A phenylalanine offers its aromatic ring from a strand of the target, a thioesterase domain-containing protein from Bacillota. Nearby strands carry small hydrophobic and polar side chains, and an adjoining loop holds an arginine and a lysine.

The target sequence: MSTLEEIKNNRIQQNRFMTYNFIELSTLEQDRAECRLTLRTESTNPYGMLHGGALYTLADCATGSAAHSDGRTYVTQNSSMSFLANIKEGTAVAVAAVVHRGRKTCLVNVNITNEATGKLLATGSFTFFCTSKE

The starting design, an 84-residue minibinder: HNGNPFSEGFTPEVMRLANTFFQLFGDLHRAVEANPGDPEGRALRAEMRKVLHAINNEDEASPELVADLERLVPRARAVIARLQ

The two are predicted to dock like this:
């Protein structure tokens, strides 16, 4: 059985899209993950704020990491996001928590906050489909 | 469709209904956590969780499962709207 530290390291090494988008997996626990995205030019929209796609990717990385905490493999099946506020500087922190884990699916909620102020920037609900053989 | 266990026993229409149900469960969970004293919200979440368990343990979408999905979607929308 892989340890949570081994699972975390594998996610960092194997999720190249996360690294390509400058997203850090900072914490991985059973059924919980935290990812961070510090604002940079490549992640911004024309108004100098985090791109909606960057926020979506941040949420997907956090929720996917939380789903993987049981050592099984997953792909995204379905998701929705609400974008409530944004930042022009600093770091967005995504905290994902599993709300239901089943044999076939893992449902994960995520909140994205401004690290400096705690203000809620976005929320999401993700469903992951388990690809592991039994 | 490769590696997705739902595609083997679910029509596209039922899969869309199930995906809606999954999204509403996430939204309802958030609403209940923000309103922990609401007994209707807690009861609905518990009922929806039983259906989630059934979805994860059935290889095909039984008529009973489909009926539960159809019944619970509008109830979830109503409770979420009331709690927002």
């Amino acid at each position: 059985m892989s340890t949570l530290e081994e699972i975390k390291n594998n996610r960092i090494q194997q999720n190249r899209f996360m690294t390509y988008n400058f997203i850090e997996l900072s914490t991985l626990e059973q059924d919980r993950a935290e990812c961070r995205l510090t604002l940079r030019t490549e992640s911004t929209n024309p108004y100098g704020m985090l791109h909606g796609g960057a926020l979506y990717t941040l949420a997907d990385c956090a929720t996917g990491s939380a789903a993987h905490s049981d050592g099984r493999t997953y792909v995204t099946q379905n998701s929705s996001m609400s974008f409530l506020a944004n930042i022009k500087e600093g770091t967005a922190v995504a905290v994902a928590a599993v709300v239901h884990r089943g044999r076939k699916t893992c449902l994960v909620n995520v909140n994205i906050t401004n690290e400096a102020t705690g203000k809620l920037l976005a929320t999401g609900s993700f469903t992951f489909f388990c690809t592991s053989k039994e | 469709h490769n590696g997705n266990p739902f595609s083997e026993g679910f029509t596209p229409e039922v899969m869309r209904l199930a995906n809606t149900f999954f999204q509403l469960f996430g939204d309802l969970h958030r609403a209940v956590e923000a309103n922990p004293g609401d007994p209707e919200g807690r009861a609905l979440r518990a009922e929806m969780r039983k259906v989630l368990h059934a979805i994860n343990n059935e290889d095909e979408a039984s008529p009973e499962l489909v009926a539960d999905l159809e019944r619970l979607v509008p109830r979830a929308r109503a409770v979420i709207a009331r709690l927002q």

Every structure here is predicted, and every binding outcome is computed from those structures rather than measured. Each round alters the incumbent, the best design so far. Residues numbered below 60 in this discussion are the binder's; those above 70 are the target's.

## Round 1

Q: The binder's Asn4 rests on target Phe129, Phe22 lies against Thr105, Leu107 and Thr127, and Ile55 grazes Lys104. What is the predicted effect of N4R, F22L and I55L on binding?

A: Decline. Arg4 finds no lasting partner, Leu22 loses Thr105, and Leu55 still only grazes Lys104. Binder Leu52 also leaves Leu107. Thinner packing may be responsible, but no substitution can be singled out.

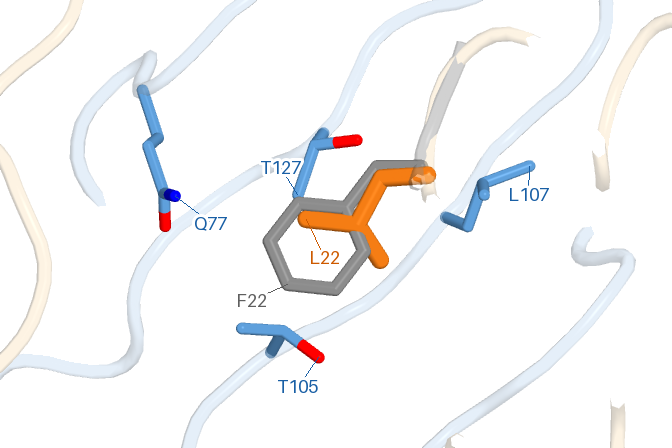
F22L beside Gln77, Thr105, Leu107 and Thr127, with the old side chain gray, the new one orange and target residues blue. Each close-up shows one of several predicted models, with close polar atoms joined by dashes; some don't hold up in repeat predictions, and the text doesn't count them.

## Round 2

Q: Gly3, in the binder's opening loop, has no steady contact. Is the binder improved by G3A?

A: It appears not; predicted binding hardly changes. Ala3 brushes target Thr131, while binder Phe6 leaves Gln77. A methyl group at the rim probably buries too little to matter.

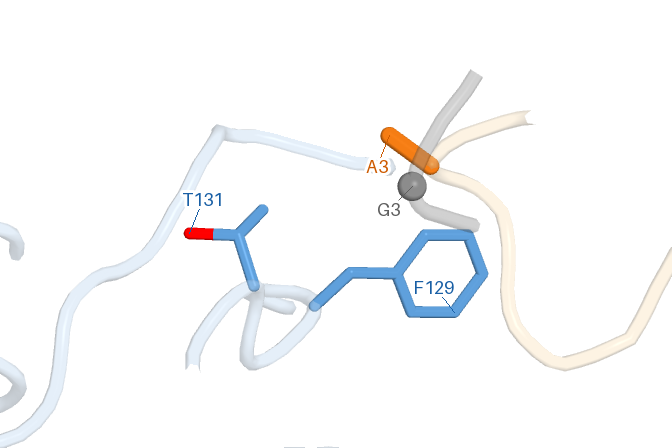
G3A near target Phe129 and Thr131.

## Round 3

Q: Leu52, on the second helix, sits against target His100 and Leu107. Does L52I do anything to binding?

A: Not really; the prediction is neutral. Ile52 keeps only His100, but binder Gln23 now meets Ser80 and Arg49 meets His100, perhaps offsetting the loss.

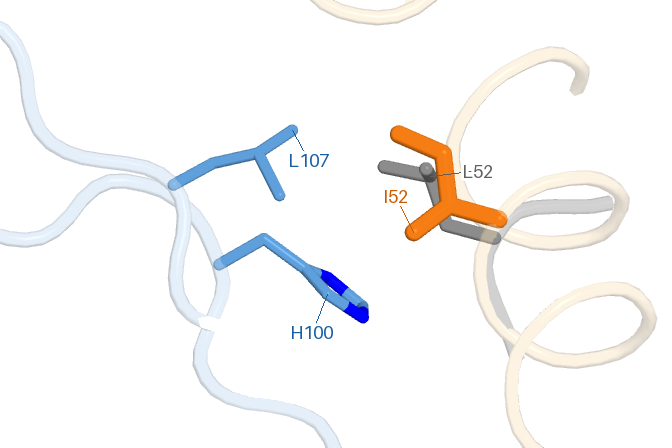
L52I with target His100 and Leu107.

## Round 4

Q: Arg30, on the first helix, lies along target Thr123 and hydrogen-bonds to the Gly124 backbone. What verdict describes predicted binding after R30T?

A: Decline. Thr30 bonds to Asn109 and loses both earlier partners. It is probably too short to reach the backbone that arginine engages.

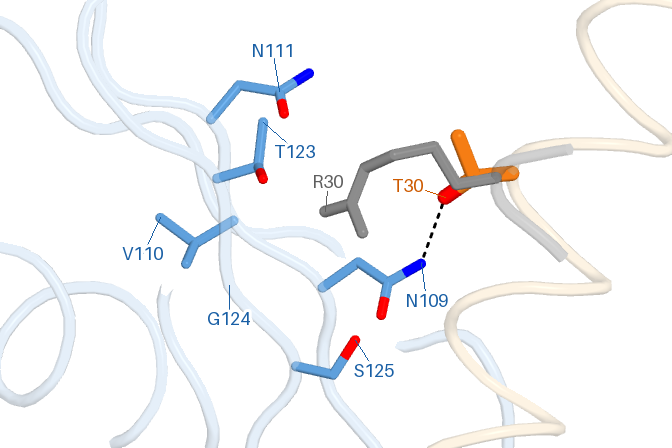
R30T among target Asn109, Thr123 and Gly124.

## Round 5

Q: Phe22 covers target Thr105, Leu107 and Thr127, Arg30 reaches Thr123 and Gly124, and Leu52 meets His100 and Leu107. Do F22E, R30V and L52I improve the binder?

A: It appears not; predicted binding worsens sharply, and the binder cannot be placed reliably. L52I is tolerated alone, so suspicion falls on the charge brought against Leu107 and on the loss of arginine's hydrogen bonding.

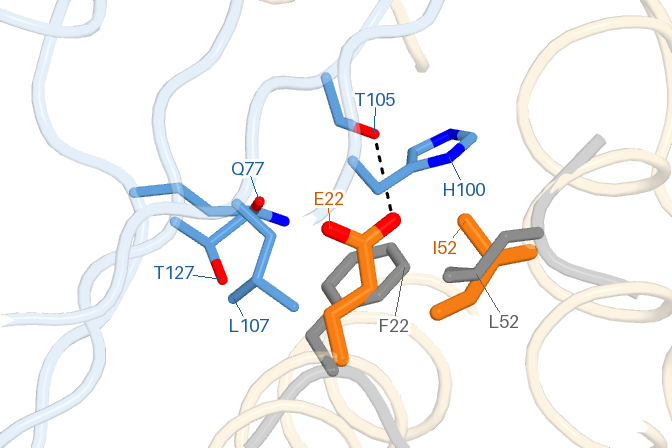
F22E and L52I near target His100, Thr105, Leu107 and Thr127.

## Round 6

Q: Arg49, on the second helix, hydrogen-bonds to the backbone of target Val99. Does R49K affect binding at all?

A: Not appreciably, in the prediction. Lys49 holds no steady contact, so that bond seems dispensable in this design.

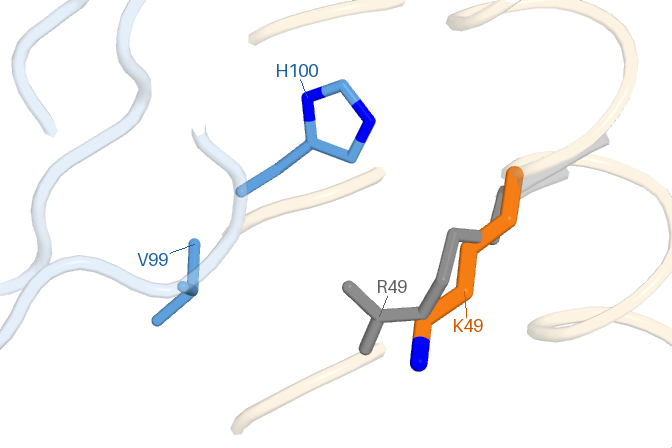
R49K beside target Val99 and His100.

## Round 7

Q: Pro5 touches target Phe129, Gly26 bonds through its backbone to Asn109, and Arg49 bonds to Val99. What change in binding is predicted for P5E, G26Q and R49H?

A: None. Gln26 lies against Leu107, Asn109 and Ser125, bonding to Asn109 and the backbones of Val108 and Phe126. However, Glu5 loses Phe129, His49 only skims His100, and binder Phe25 leaves Val99 and Leu107. Gains and losses may cancel.

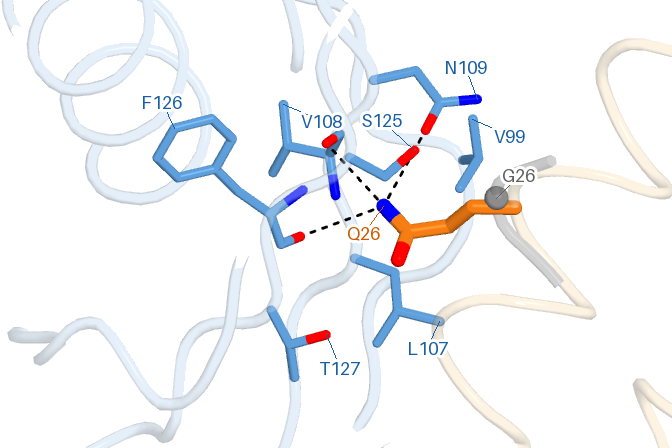
G26Q among target Leu107, Val108, Asn109, Ser125 and Phe126.

## Round 8

Q: The incumbent still has Arg49 bonded to the target's Val99 backbone. Is it improved by R49Q?

A: It appears not; computed binding stays about level. Gln49 makes only glancing contact with Val99 and His100, suggesting that this design needs neither the bond nor the charge.

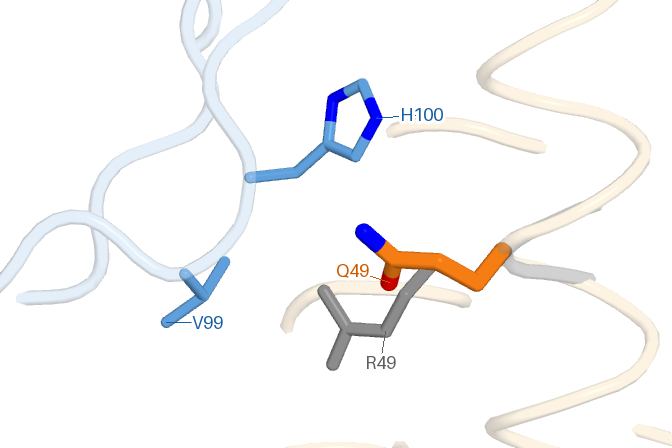
R49Q beside target Val99 and His100.

## Round 9

Q: Asn19, on the first helix, bonds to target Gln77 and touches Asn78; Gly26 bonds to Asn109; His53, on the second helix, grazes His100. Do N19V, G26N and H53N do anything to binding?

A: Not really; together they are predicted to be neutral. Val19 touches both old partners but loses the hydrogen bond. Asn26 adds packing against Leu107, Asn109 and Ser125, and Asn53 bonds to His100. One polar contact may simply replace another.

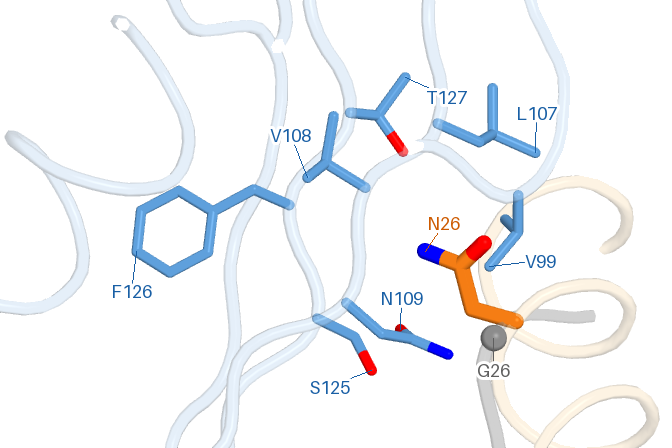
G26N near target Leu107, Asn109 and Ser125.

## Round 10

Q: Asn19 again has its bond to target Gln77 and its contact with Asn78. What verdict sums up predicted binding with N19Q?

A: Improvement. Gln19 rests against Gln77 without the hydrogen bond. Elsewhere, binder Met15 gains Phe129 and Gln23 bonds to Ser80, while Phe6 leaves Gln77. The longer side chain may let the helix settle more favorably, though its own contacts do not explain the gain. This variant becomes the incumbent.

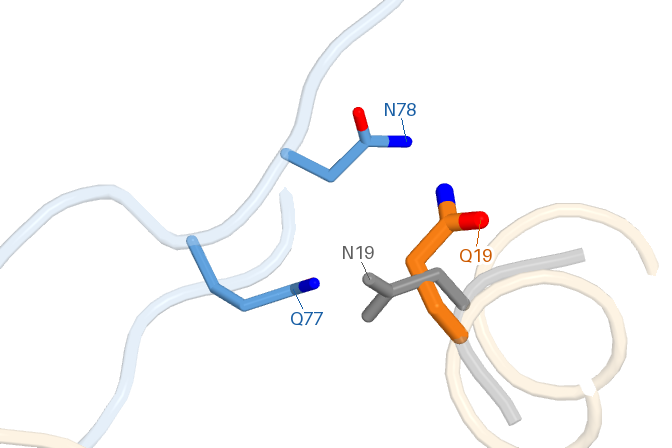
N19Q with target Gln77 and Asn78.

## Round 11

Q: Phe22 covers target Thr105, Leu107 and Thr127. Arg30 now bonds to Asn111 and the backbones of Val110 and Gly124, and touches Thr123; Asn57 grazes Arg103. Is the binder improved by F22L, R30Q and N57D?

A: It appears not; predicted binding falls steeply. Leu22 loses Thr105, and binder Leu52 loses Leu107, as in round 1. Gln30 touches Asn109 but keeps only the Gly124 bond, and Asp57 forms no salt bridge with Arg103. The losses around positions 22 and 30 probably outweigh new polar contacts elsewhere.

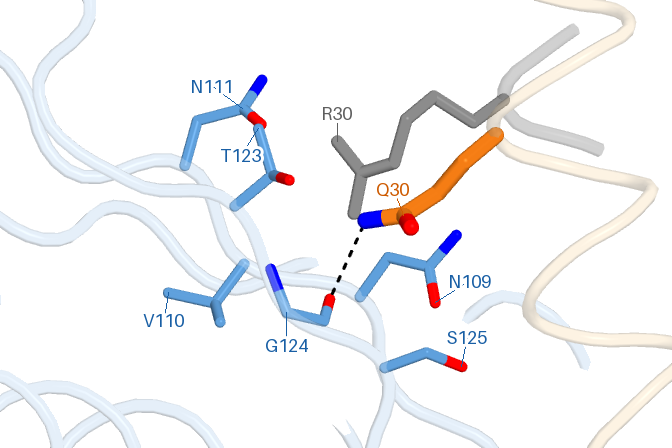
R30Q among target Asn109, Val110, Asn111, Thr123 and Gly124.

## Round 12

Q: Asn56, on the second helix, sits against target Gly102 and bonds to the backbones of Arg103, Lys104 and Thr105, and to the Thr105 side chain. Does N56A matter to binding?

A: Yes, it is predicted to weaken it greatly. Ala56 has only Gly102 and a backbone-to-backbone bond with Lys104, and the binder's opening loop loses some of its hold on Lys104 and Phe129. An amide both donates and accepts hydrogen bonds, which likely suits this target loop as a methyl cannot. A new salt bridge from binder Asp59 to Lys104 does not compensate.

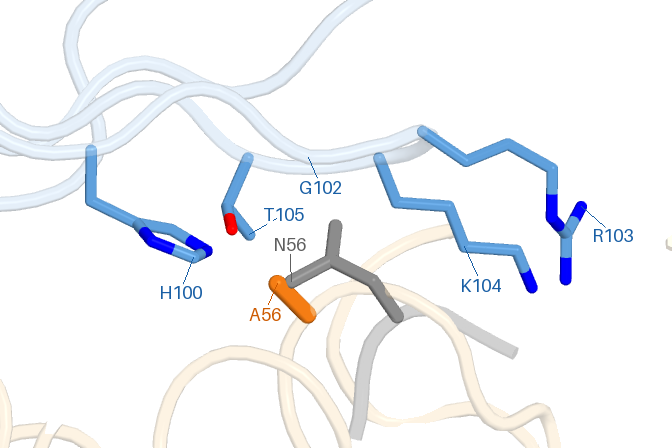
N56A against target Gly102, Arg103, Lys104 and Thr105.

## Round 13

Q: Phe6 nestles among target Lys104, Thr105 and Phe129, Arg49 bonds to Val99 and touches His100, and Asn57 grazes Arg103. How is binding predicted to respond to F6N, R49L and N57D?

A: Decline, and a large one. No dependable bound arrangement emerges. Replacing the buried-looking ring at position 6 with a small polar group is a plausible cause, but the other substitutions may contribute.

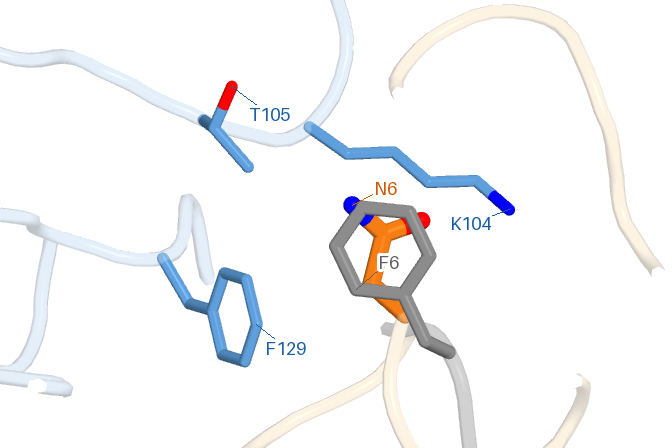
F6N near target Lys104, Thr105 and Phe129.

## Round 14

Q: Pro5 touches target Lys104 and Phe129. On the first helix, Met15 meets Phe129 and Phe25 covers Val99 and Leu107. Is the binder improved by P5A, M15R and F25Q?

A: It appears not; predicted binding is much worse, and the docking is uncertain. All three shrink or replace a nonpolar side chain facing hydrophobic target residues, so the damage may be shared.

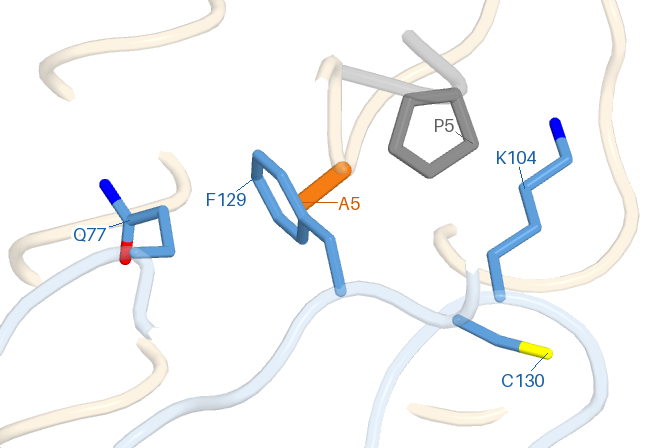
P5A near target Lys104 and Phe129, with the variant laid onto the earlier design's pose.

## Round 15

Q: Phe6 contacts target Lys104, Thr105 and Phe129; Gln23 bonds to Asn78 and Ser80; Phe25 covers Val99 and Leu107. Do F6L, Q23I and F25A do anything to binding?

A: Yes, the prediction is for far weaker binding, with no trustworthy placement. Two rings disappear and isoleucine cannot make glutamine's hydrogen bonds; which loss matters most is unresolved.

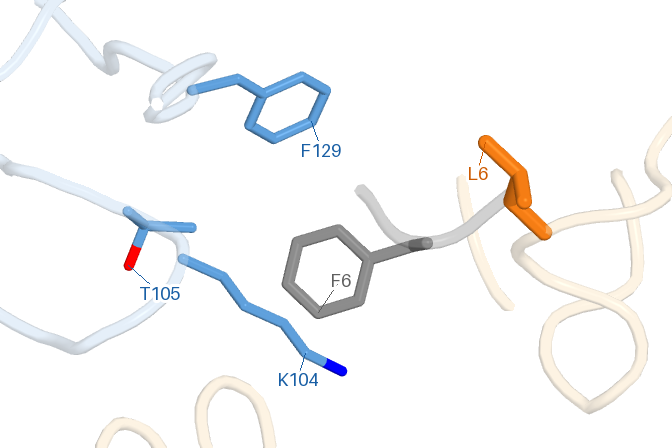
F6L near target Lys104, Thr105 and Phe129, with the variant overlaid on the earlier design's pose.

## Round 16

Q: Phe25 lies over target Val99 and Leu107. Which verdict describes predicted binding after F25W?

A: Decline, by a wide margin. Trp25 keeps both partners and adds His100, but binder Asn4 and Met15 leave Phe129, and Phe6 leaves Thr105. The larger ring may shift the binder, gaining contact locally at the expense of the opening loop.

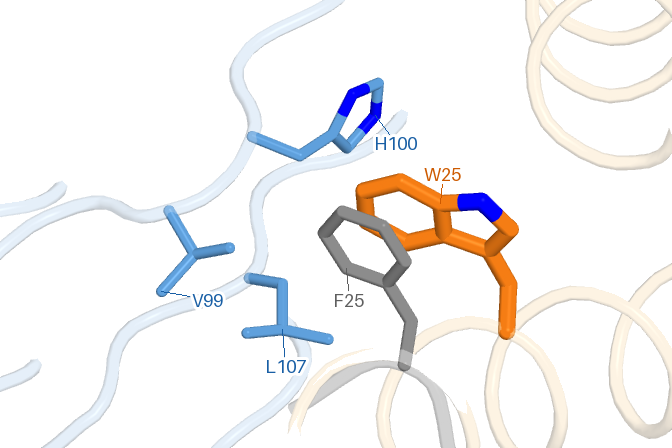
F25W over target Val99, His100 and Leu107.

## Round 17

Q: Arg49 bonds to the target's Val99 backbone and leans on His100. Is the binder improved by R49H?

A: It appears not; modelled binding worsens. His49 bonds to His100 but loses Val99. Losing that bond is tolerated in rounds 6 to 8, so it cannot be the whole explanation; the position may matter more in the Gln19 design.

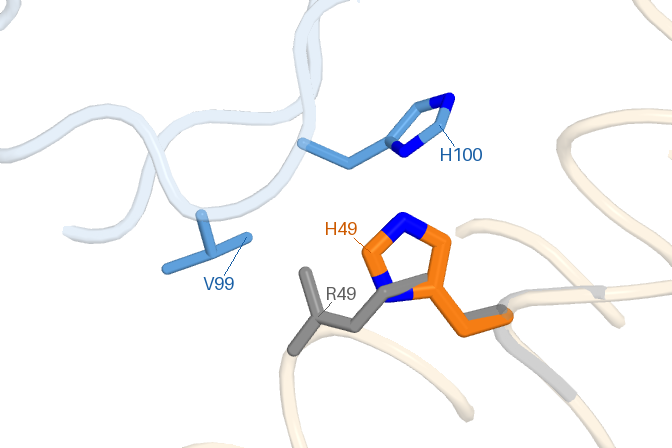
R49H beside target Val99 and His100.

## Round 18

Q: Gly26 bonds through its backbone to target Asn109, Pro39 on the second helix has no steady contact, and His53 grazes His100. Do G26K, P39E and H53N change binding at all?

A: Yes, they are predicted to strengthen it. Lys26 keeps the Asn109 bond, stretches along Leu107, Ser125 and Phe126, and bonds to Thr127. Asn53 bonds to His100, while Glu39 stays clear of the target. Binder Met15 loses Phe129, Phe22 loses Thr127 and Gln23 loses its Ser80 bond.

Lysine's long stem and polar tip plausibly suit this mixed surface. Still, filling position 26 brings no net gain in rounds 7 and 9, the latter also with H53N, so the credit stays with the combination. It becomes the incumbent.

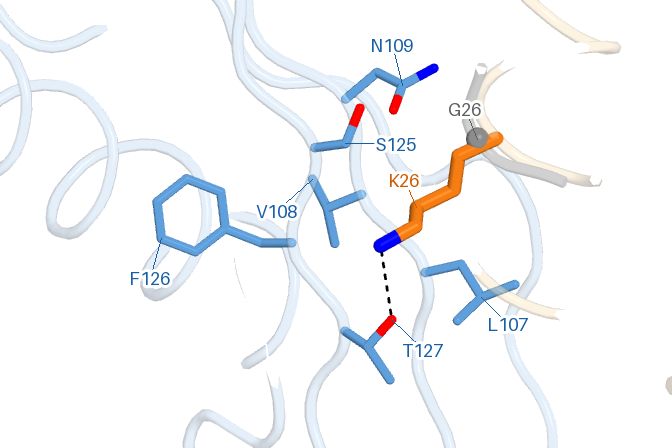
G26K along target Leu107, Asn109, Ser125, Phe126 and Thr127.

## Round 19

Q: Arg30 bonds to target Val110, Asn111 and Gly124 and touches Asn109 and Thr123. Asn57 grazes Arg103, with which Asp59 forms a salt bridge. What do R30K, N57L and D59E do to predicted binding?

A: Decline, a severe one, leaving the binder's position in doubt. R30K and D59E preserve charge, so geometry may be at issue: lysine lacks arginine's broad fan of hydrogen-bond donors. N57L could also contribute.

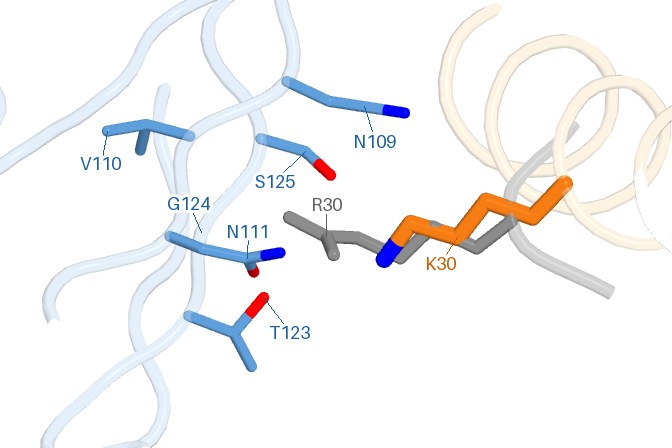
R30K among target Asn109, Val110, Asn111, Thr123 and Gly124.

## The final design and its target

The best design comes from round 18 and carries N19Q, G26K, P39E and H53N. Its predicted binding is far better than the starting design's, and its interface is modelled with confidence.

Its sequence: HNGNPFSEGFTPEVMRLAQTFFQLFKDLHRAVEANPGDEEGRALRAEMRKVLNAINNEDEASPELVADLERLVPRARAVIARLQ

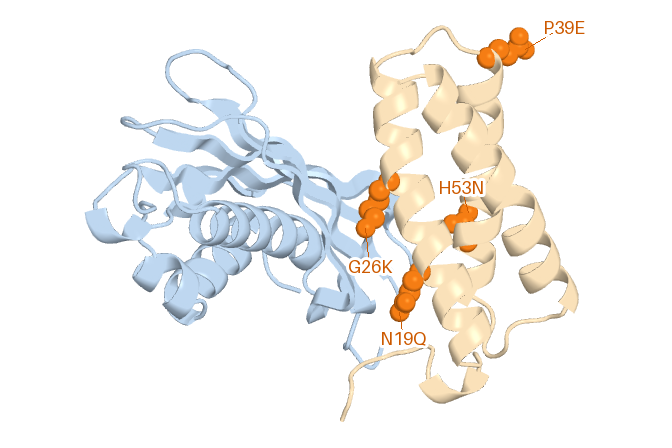
The final complex, with the target pale blue, the binder pale orange and side chains that differ from the start as orange spheres.

The predictions favor polar anchors on either side of a hydrophobic center. Binder Asn56 supplies an amide for the target loop from Gly102 to Thr105, and Arg30 reaches Val110, Asn111 and Gly124. Shortening either one, with nothing else changed, lowers predicted binding.

Between them, Phe22, Phe25 and Leu52 cover target Leu107 and its neighbors, while Pro5 and Phe6 meet Lys104 and Phe129. The phenylalanines appear worth keeping, although the evidence for positions 6 and 22 comes only from combined substitutions. Isoleucine is tolerated at 52.

The predictions also favor glutamine at 19 against target Gln77, and lysine at 26 in company with Glu39 and Asn53. Arginine is the safer choice at 49 once Gln19 is present. They argue against tryptophan at 25, against smaller or polar replacements for the aromatic rings, and against assuming that added contacts or a conserved charge will preserve the fit.